User: The target is a hemerythrin domain-containing protein from Pseudonocardia parietis: MAQAPTGTAGDVVDELTRDHKEALETLAQVSRKSTTLLERRTLIDTVIGEVVRHSVAEEMYVYPVMRDRFDDGAEMVDHDADEHAQLERVMLELEKTDPGEGRFDELVGEMTEALRHHAEDEENEQFPRLRAHVDPDTLQKMREQVDRAKQIAPTRPHPDAPNSEVFHKLAGPGVGMIDRMRDRLSGRLGS

The starting design is a 64-residue minibinder: MTFEEMRELARELAQEFKDELFEEAKDELEKLGDSDEAEAVRDGIIFNAMMFKYFALRELREAQ

Structure prediction before any mutation:
């Protein structure tokens, strides 16, 4: 007899799966004919922020569990980290590419395929294994931790904030943090 | 600098920043004890430091 699903609406797997769907939907919106160049810039900057937060949440809350509970966890985490690095490379290029250039469209395609591949690896293999190795109450706590961390992140911008401003607010705190980071870079690069 | 070298440096900078944030928050975290608020502050520091990694990577890329 089939039994009713339990715990699935509110655990970390549901949350992260929803993140994948929403990001892929936003990427698809960028390519629609009705989407203006300004809207393309806004949508891309928004989805980049969402993907960065999603990736950070996975690194904070999911990778340690995979490393501890899966027999091949260290290798699997390294693979996922490589996927995050590929996404980072494409997203950085998109941030500085004019939405009217053909290169922008190529990069959107690259980001879409990289994100789709990442999502498929997780949803078809890793997430089912996570549910097999981790009890439902722990998966629920992980979801709550992810939700709280995303809300605490640097200023959560309004969706209609323009251009790269959204990403800037998500990627760093105020001017003092940026100045401290640049001082360290200057010392490291200048040495 | 290769992209992989930039990623390694960004990770190092983020760790240094995380350590600084925890030192700056030390007294407040001690005052909060083992509470939900303390957990939220620690998580926020870690999350911000990992976001800092991406920002540092962006700055390194632009400095090239």
């Amino acid at each position: 007899m089939a039994q009713a699903p339990t715990g699935t609406a509110g655990d970390v797997v549901d949350e992260l799966t929803r993140d994948h769907k929403e990001a892929l939907e936003t990427l698809a919106q960028v390519s629609r004919k009705s989407t203006t160049l300004l809207e393309r810039r806004t949508l891309i900057d928004t989805v980049i922020g969402e993907v960065v937060r999603h990736s950070v949440a996975e690194e904070m809350y999911v990778y340690p569990v995979m490393r501890d509970r899966f027999d091949d966890g260290a290798e699997m985490v390294d693979h996922d980290a490589d996927e995050h690095a590929q996404l980072e490379r494409v997203m950085l290029e998109l941030e500085k590419t004019d939405p009217g250039e053909g290169r922008f469209d190529e990069l959107v395609g690259e980001m879409t395929e990289a994100l789709r591949h990442h999502a498929e690896d997780e949803e078809n293999e890793q997430f089912p294994r996570l549910r097999a190795h981790v009890d439902p109450d722990t998966l629920q706590k992980m979801r709550e931790q992810v939700d709280r961390a995303k809300q605490i992140a640097p200023t959560r911008p309004h969706p209609d904030a323009p251009n790269s401003e959204v990403f800037h607010k998500l990627a760093g705190p105020g001017v003092g943090m940026i100045d401290r980071m640049r001082d360290r870079l200057s010392g490291r690069l200048g040495s | 600098m290769t992209f992989e070298e930039m990623r390694e440096l960004a990770r190092e900078l983020a760790q240094e920043f995380k350590d600084e944030l925890f030192e700056e928050a030390k007294d407040e975290l001690e005052k909060l004890g083992d509470s939900d608020e303390a957990e939220a502050v620690r998580d926020g520091i870690i999350f911000n430091a990992m976001m800092f990694k991406y920002f540092a990577l962006r700055e390194l890329r632009e400095a090239q």

How does it sit?

Expert: It has two helices. The first pairs acidic side chains with the target's Arg180, Arg184 and Arg188. The second lays hydrophobic groups against the target's Val56, Met60, Leu92 and Met181. Every structure and effect described here is computed by prediction, and none is measured.

User: Consider R7A, A56W and L60Q together. Do they raise, lower or preserve binding?

Expert: They lower predicted binding sharply. In the first helix, Ala7 gives up arginine's salt bridge to target Glu88. In the second, Trp56 and Gln60 lose the contacts with target Met181 and Leu185. The pose also shifts, and no single swap can be blamed.

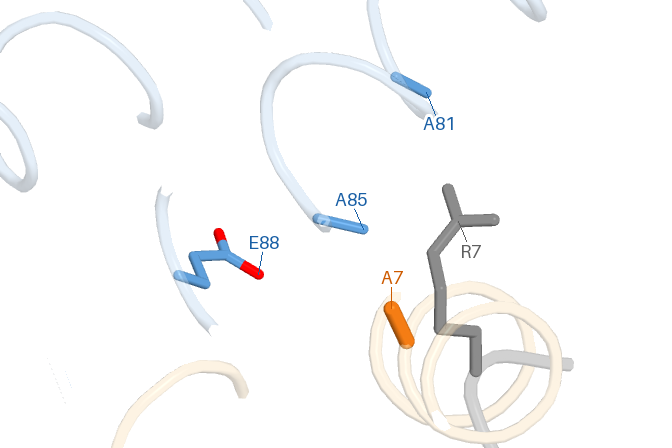
R7A near target Ala81, Ala85 and Glu88, with the old side chain gray, the new one orange and target residues blue. The close-ups each come from a single predicted structure, whose polar contacts are dashed; a bond that most other predictions lack is treated as absent in the text.

User: Give me a call on F3Y, D43Y and M50Y: keep, cut or indifferent?

Expert: Cut; predicted binding is far worse. Binder Tyr3 loses touch with target Glu88. In the second helix, Tyr43 rests on target Met60 and Tyr61, but lacks aspartate's hydrogen bond to Tyr61 and salt bridge to Arg148. Binder Tyr50 trades target Glu59 and Met60 for Val52. The lost polar pairing may contribute.

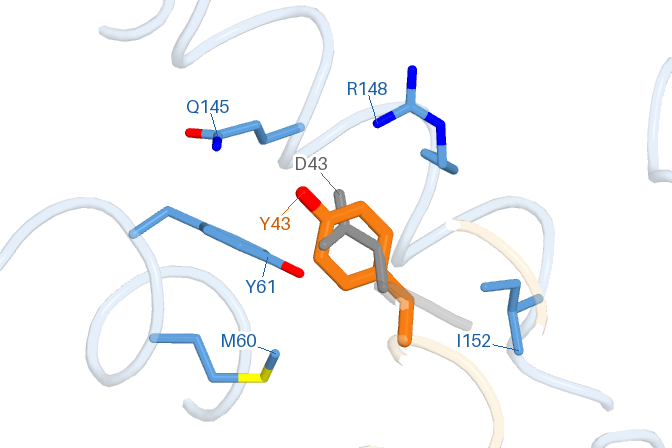
D43Y beside target Met60, Tyr61 and Arg148.

User: Is the combination of L9Y, F17I and F47Y harmful or helpful?

Expert: Neither, by prediction. In the first helix, Tyr9 only grazes target Arg188, while Ile17 keeps target Met177 but loses Arg180. Binder Tyr47 preserves much of phenylalanine's packing, including target Val56, Met60 and Ala149, and hydrogen-bonds to the backbone of target Arg53. Gains and losses may cancel.

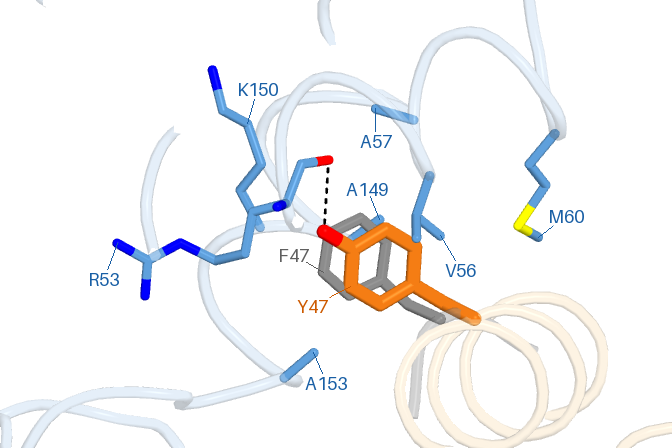
F47Y among target Arg53, Val56, Met60 and Ala149.

User: Is this binder improved by L9D, F47I and M51F?

Expert: It appears not; predicted binding worsens. Binder Asp9 loses leucine's contact with target Arg188, despite its complementary charge. Binder Ile47 no longer reaches target Arg53, Val56 or Ala57, although Phe51, a turn along the helix, adds target Ala153 and Pro154. A branched side chain may fill the ring's space poorly, but the swaps are not separated.

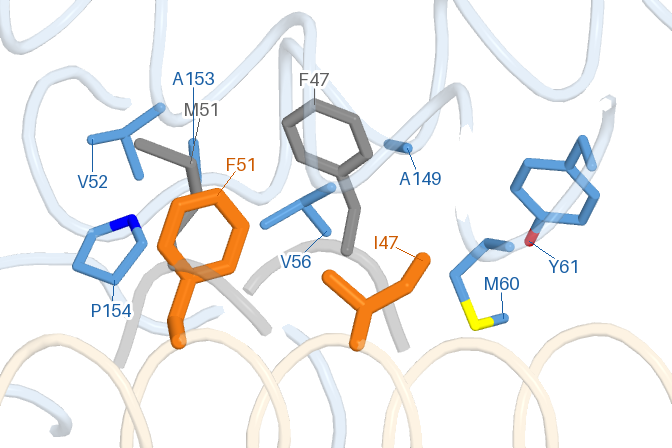
F47I and M51F near target Val52, Val56, Met60 and Pro154.

User: What's the effect of G44S on binding?

Expert: Positive, as modelled, so this variant becomes the baseline. Gly44, in the binder's second helix, hardly meets target Ile152, whereas serine packs against it. The small side chain plausibly fills a gap, and replacing glycine may also steady the helix.

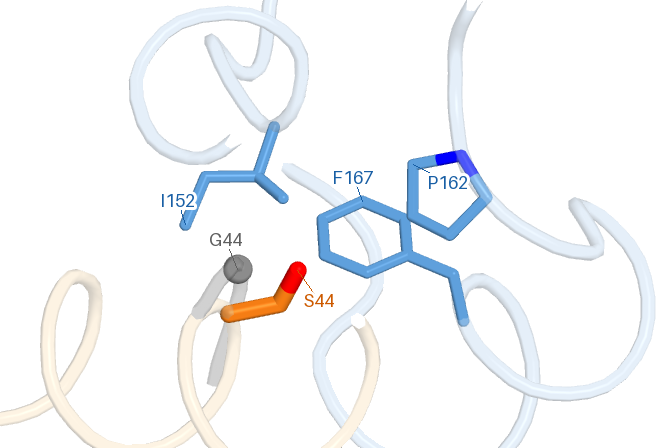
G44S near target Ile152, Pro162 and Phe167.

User: Comment on whether M50G favours or disfavours binding.

Expert: It is predicted to do neither, so the baseline stays. Binder Met50 lies across target Val56, Glu59 and Met60, while glycine just brushes Val56. That packing seems dispensable, or is offset by new contacts such as binder Arg58 with target Phe167.

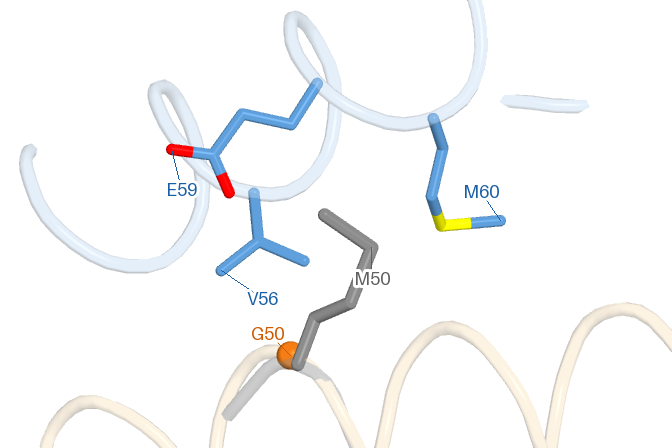
M50G opposite target Val56, Glu59 and Met60.

User: Consider E16L. Does it raise, lower or preserve binding?

Expert: It lowers predicted binding greatly. Glu16, in the binder's first helix, forms a salt bridge with target Arg188. Leucine finds no stable partner, and the binder adopts a different pose. This suggests that the charge pair helps position the helix.

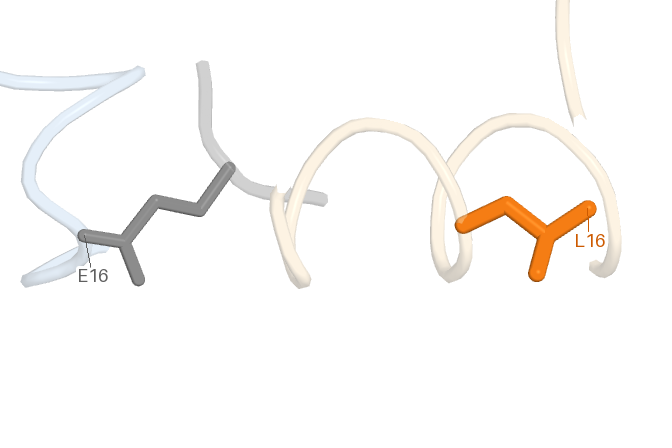
E16L, with the old binder laid onto the new pose and no target residue close enough to draw.

User: Keep, cut or indifferent on E20Q, E39W and F47M?

Expert: Cut; computed binding falls steeply. Binder Gln20 loses glutamate's salt bridges to target Arg180 and Arg184, and binder Trp39 replaces the bridge to target Arg148 with packing. Binder Met47 keeps target Val56, Met60 and Ala149 but loses Arg53. Removing acids from beside arginines is a likely cost, though the lost ring could matter too.

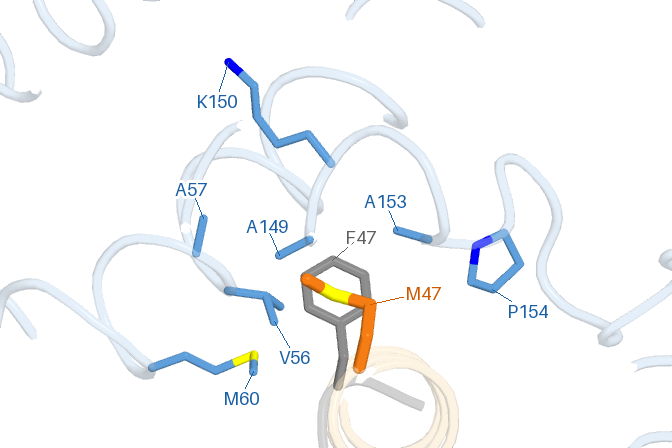
F47M among target Val56, Met60, Ala149 and Ala153.

User: Are E20D, E28L and E39Q harmful or helpful together?

Expert: Harmful, according to the prediction. The binder's shorter Asp20 still pairs with target Arg184 but misses Arg180, and its neutral Gln39 loses target Arg148. Binder Glu28 is only faintly in touch with target Val166, and leucine makes no lasting contact. Both reach and charge may count here.

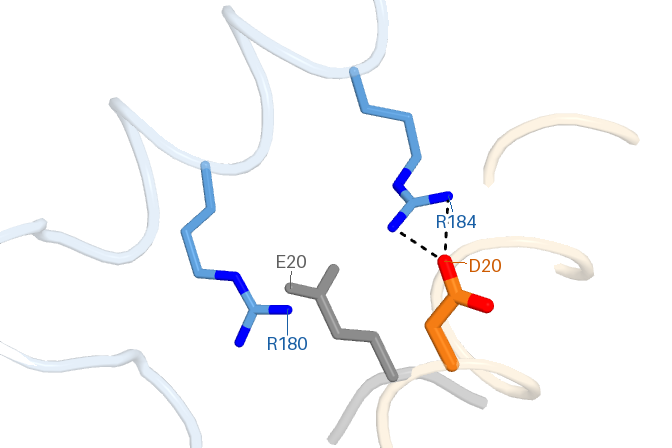
E20D beside target Arg180 and Arg184.

User: Is the binder improved by F47L?

Expert: It appears not; modelled binding is weaker. Binder Phe47 spans target Arg53, Val56, Met60, Ala149 and Ile152, while leucine retains only Ile152. With this swap isolated, I infer that the patch prefers a broad ring, which fits the earlier tolerance of tyrosine.

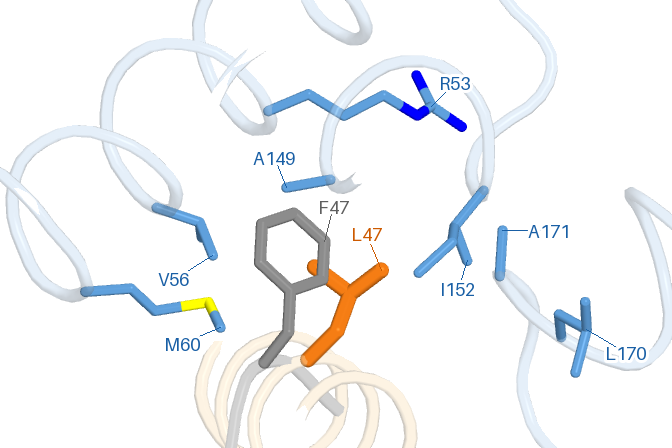
F47L near target Arg53, Val56, Met60, Ala149 and Ile152.

User: What's the effect of K53W?

Expert: Negative, and strongly so in the prediction. Lys53, in the binder's second helix, forms a salt bridge with target Glu59. With tryptophan, the binder cannot be placed reliably, so its new contacts are unknown. Lost charge, added bulk or both could be responsible.

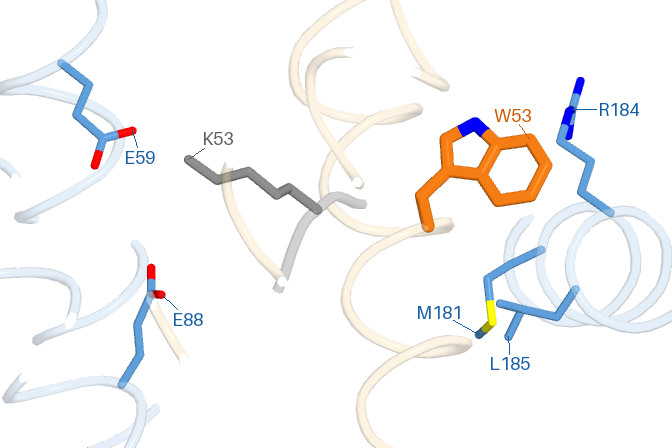
K53W laid onto the earlier design's pose, near target Glu59, Glu88 and Met181.

User: Comment on whether D43F, M50I and R61D favour or disfavour binding.

Expert: They heavily disfavour predicted binding. Binder Phe43 packs on target Met60, Ala149 and Ile152, but forfeits the polar links to Tyr61 and Arg148. Binder Ile50 loses target Met60. Near the binder's end, Asp61 turns a like-charge encounter with target Lys96 into a salt bridge, yet the variant still suffers. An aromatic at binder position 43 is again a suspect, though never tried alone.

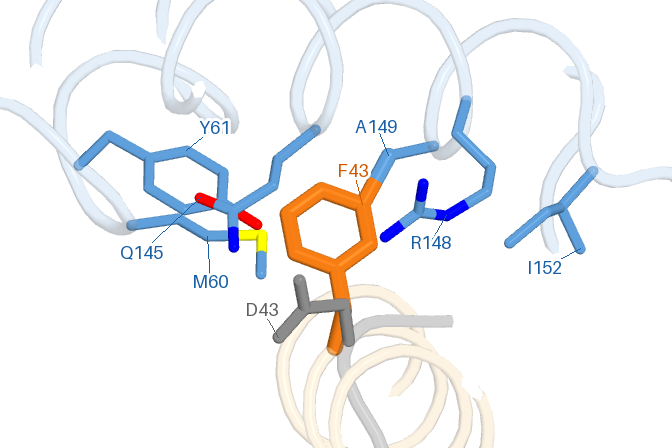
D43F near target Met60, Tyr61, Arg148 and Ile152.

User: Consider M50L. Does it raise, lower or preserve binding?

Expert: It preserves predicted binding, and the baseline is unchanged. Binder Leu50 keeps methionine's contacts with target Val56 and Met60 and drops Glu59. Since glycine is also tolerated, this position seems undemanding.

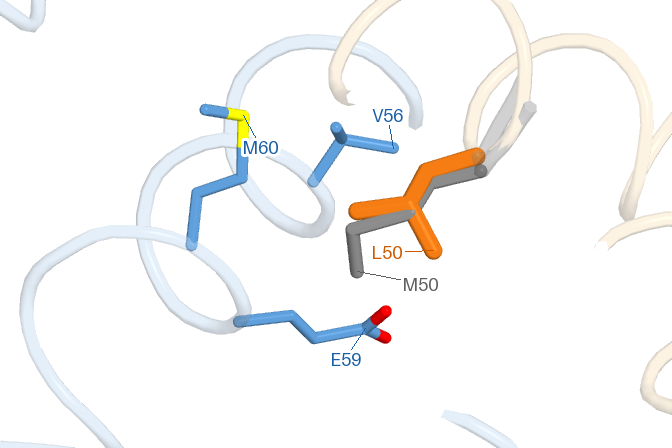
M50L beside target Val56, Glu59 and Met60.

User: What's your call on M51V, F52G and A63L: keep, cut or indifferent?

Expert: Keep; predicted binding improves, making this the baseline. Binder Val51 holds target Val56 but releases Val52 and Arg53. Binder Gly52 gives up most of the ring's packing on target Met177 and Met181. At the helix's end, Leu63 reaches target Leu185, where alanine only skims Leu189. Binder Tyr54 also gains target Ile48 and Met91. Less central bulk may let the helix settle, but the credit cannot be divided.

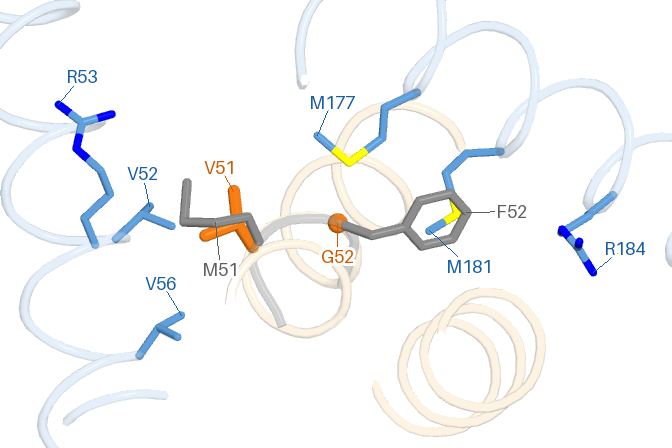
M51V and F52G near target Val52, Val56, Met177 and Met181.

User: Are I46T, K53R and E62D harmful or helpful?

Expert: Helpful, the prediction suggests, so all are carried forward. Binder Thr46 keeps isoleucine's contact with target Met60. Binder Arg53 bridges to target Glu88 as well as lysine's partner, Glu59. Binder Asp62 pairs with target Lys96, where glutamate has no steady partner. The extra charge pairing is a plausible explanation, though no swap is isolated.

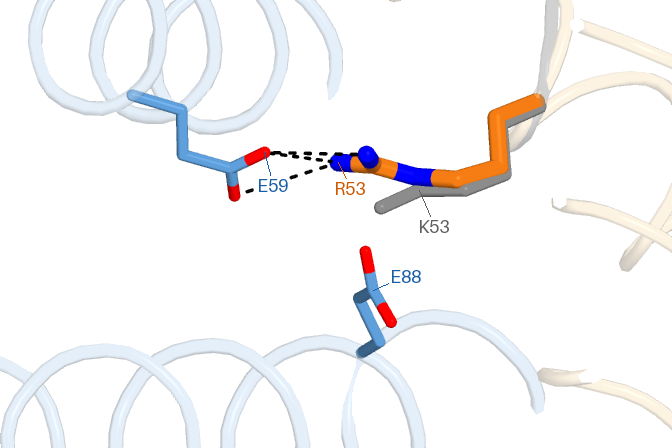
K53R with target Glu59 and Glu88.

User: Which design comes out best overall?

Expert: That last variant, which carries G44S, I46T, M51V, F52G, K53R, E62D and A63L. It is predicted to bind far better than the starting design, with a confidently modelled interface.

Its sequence is: MTFEEMRELARELAQEFKDELFEEAKDELEKLGDSDEAEAVRDSITFNAMVGRYFALRELRDLQ

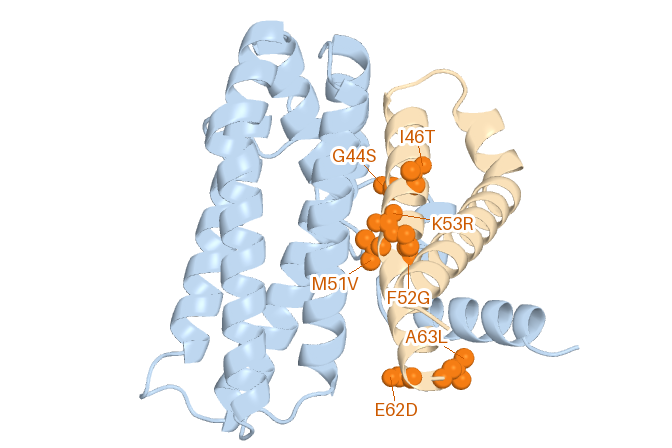
The final complex, with the target pale blue, the binder pale orange and side chains that differ from the start as orange spheres.

User: What does this target want from a binder?

Expert: The predictions favor acids along the binder's first helix, facing target Arg180, Arg184 and Arg188. The evidence is clearest for binder Glu16 and suggestive for Glu20.

On the binder's second helix, they favor an aromatic ring at 47 against target Val56, Met60 and Ala149, serine over glycine at 44, and a positive side chain at 53 near target Glu59 and Glu88. Binder position 50 is flexible. Smaller residues at 51 and 52, Asp62 and Leu63 are supported only in combination. Binder Tyr54 packs broadly around target Leu92 but is never varied.

The single swaps argue against leucine at binder positions 16 and 47 and tryptophan at 53. More tentatively, avoid aromatics in place of binder Asp43, and avoid removing the charge from binder Glu20 or Glu39.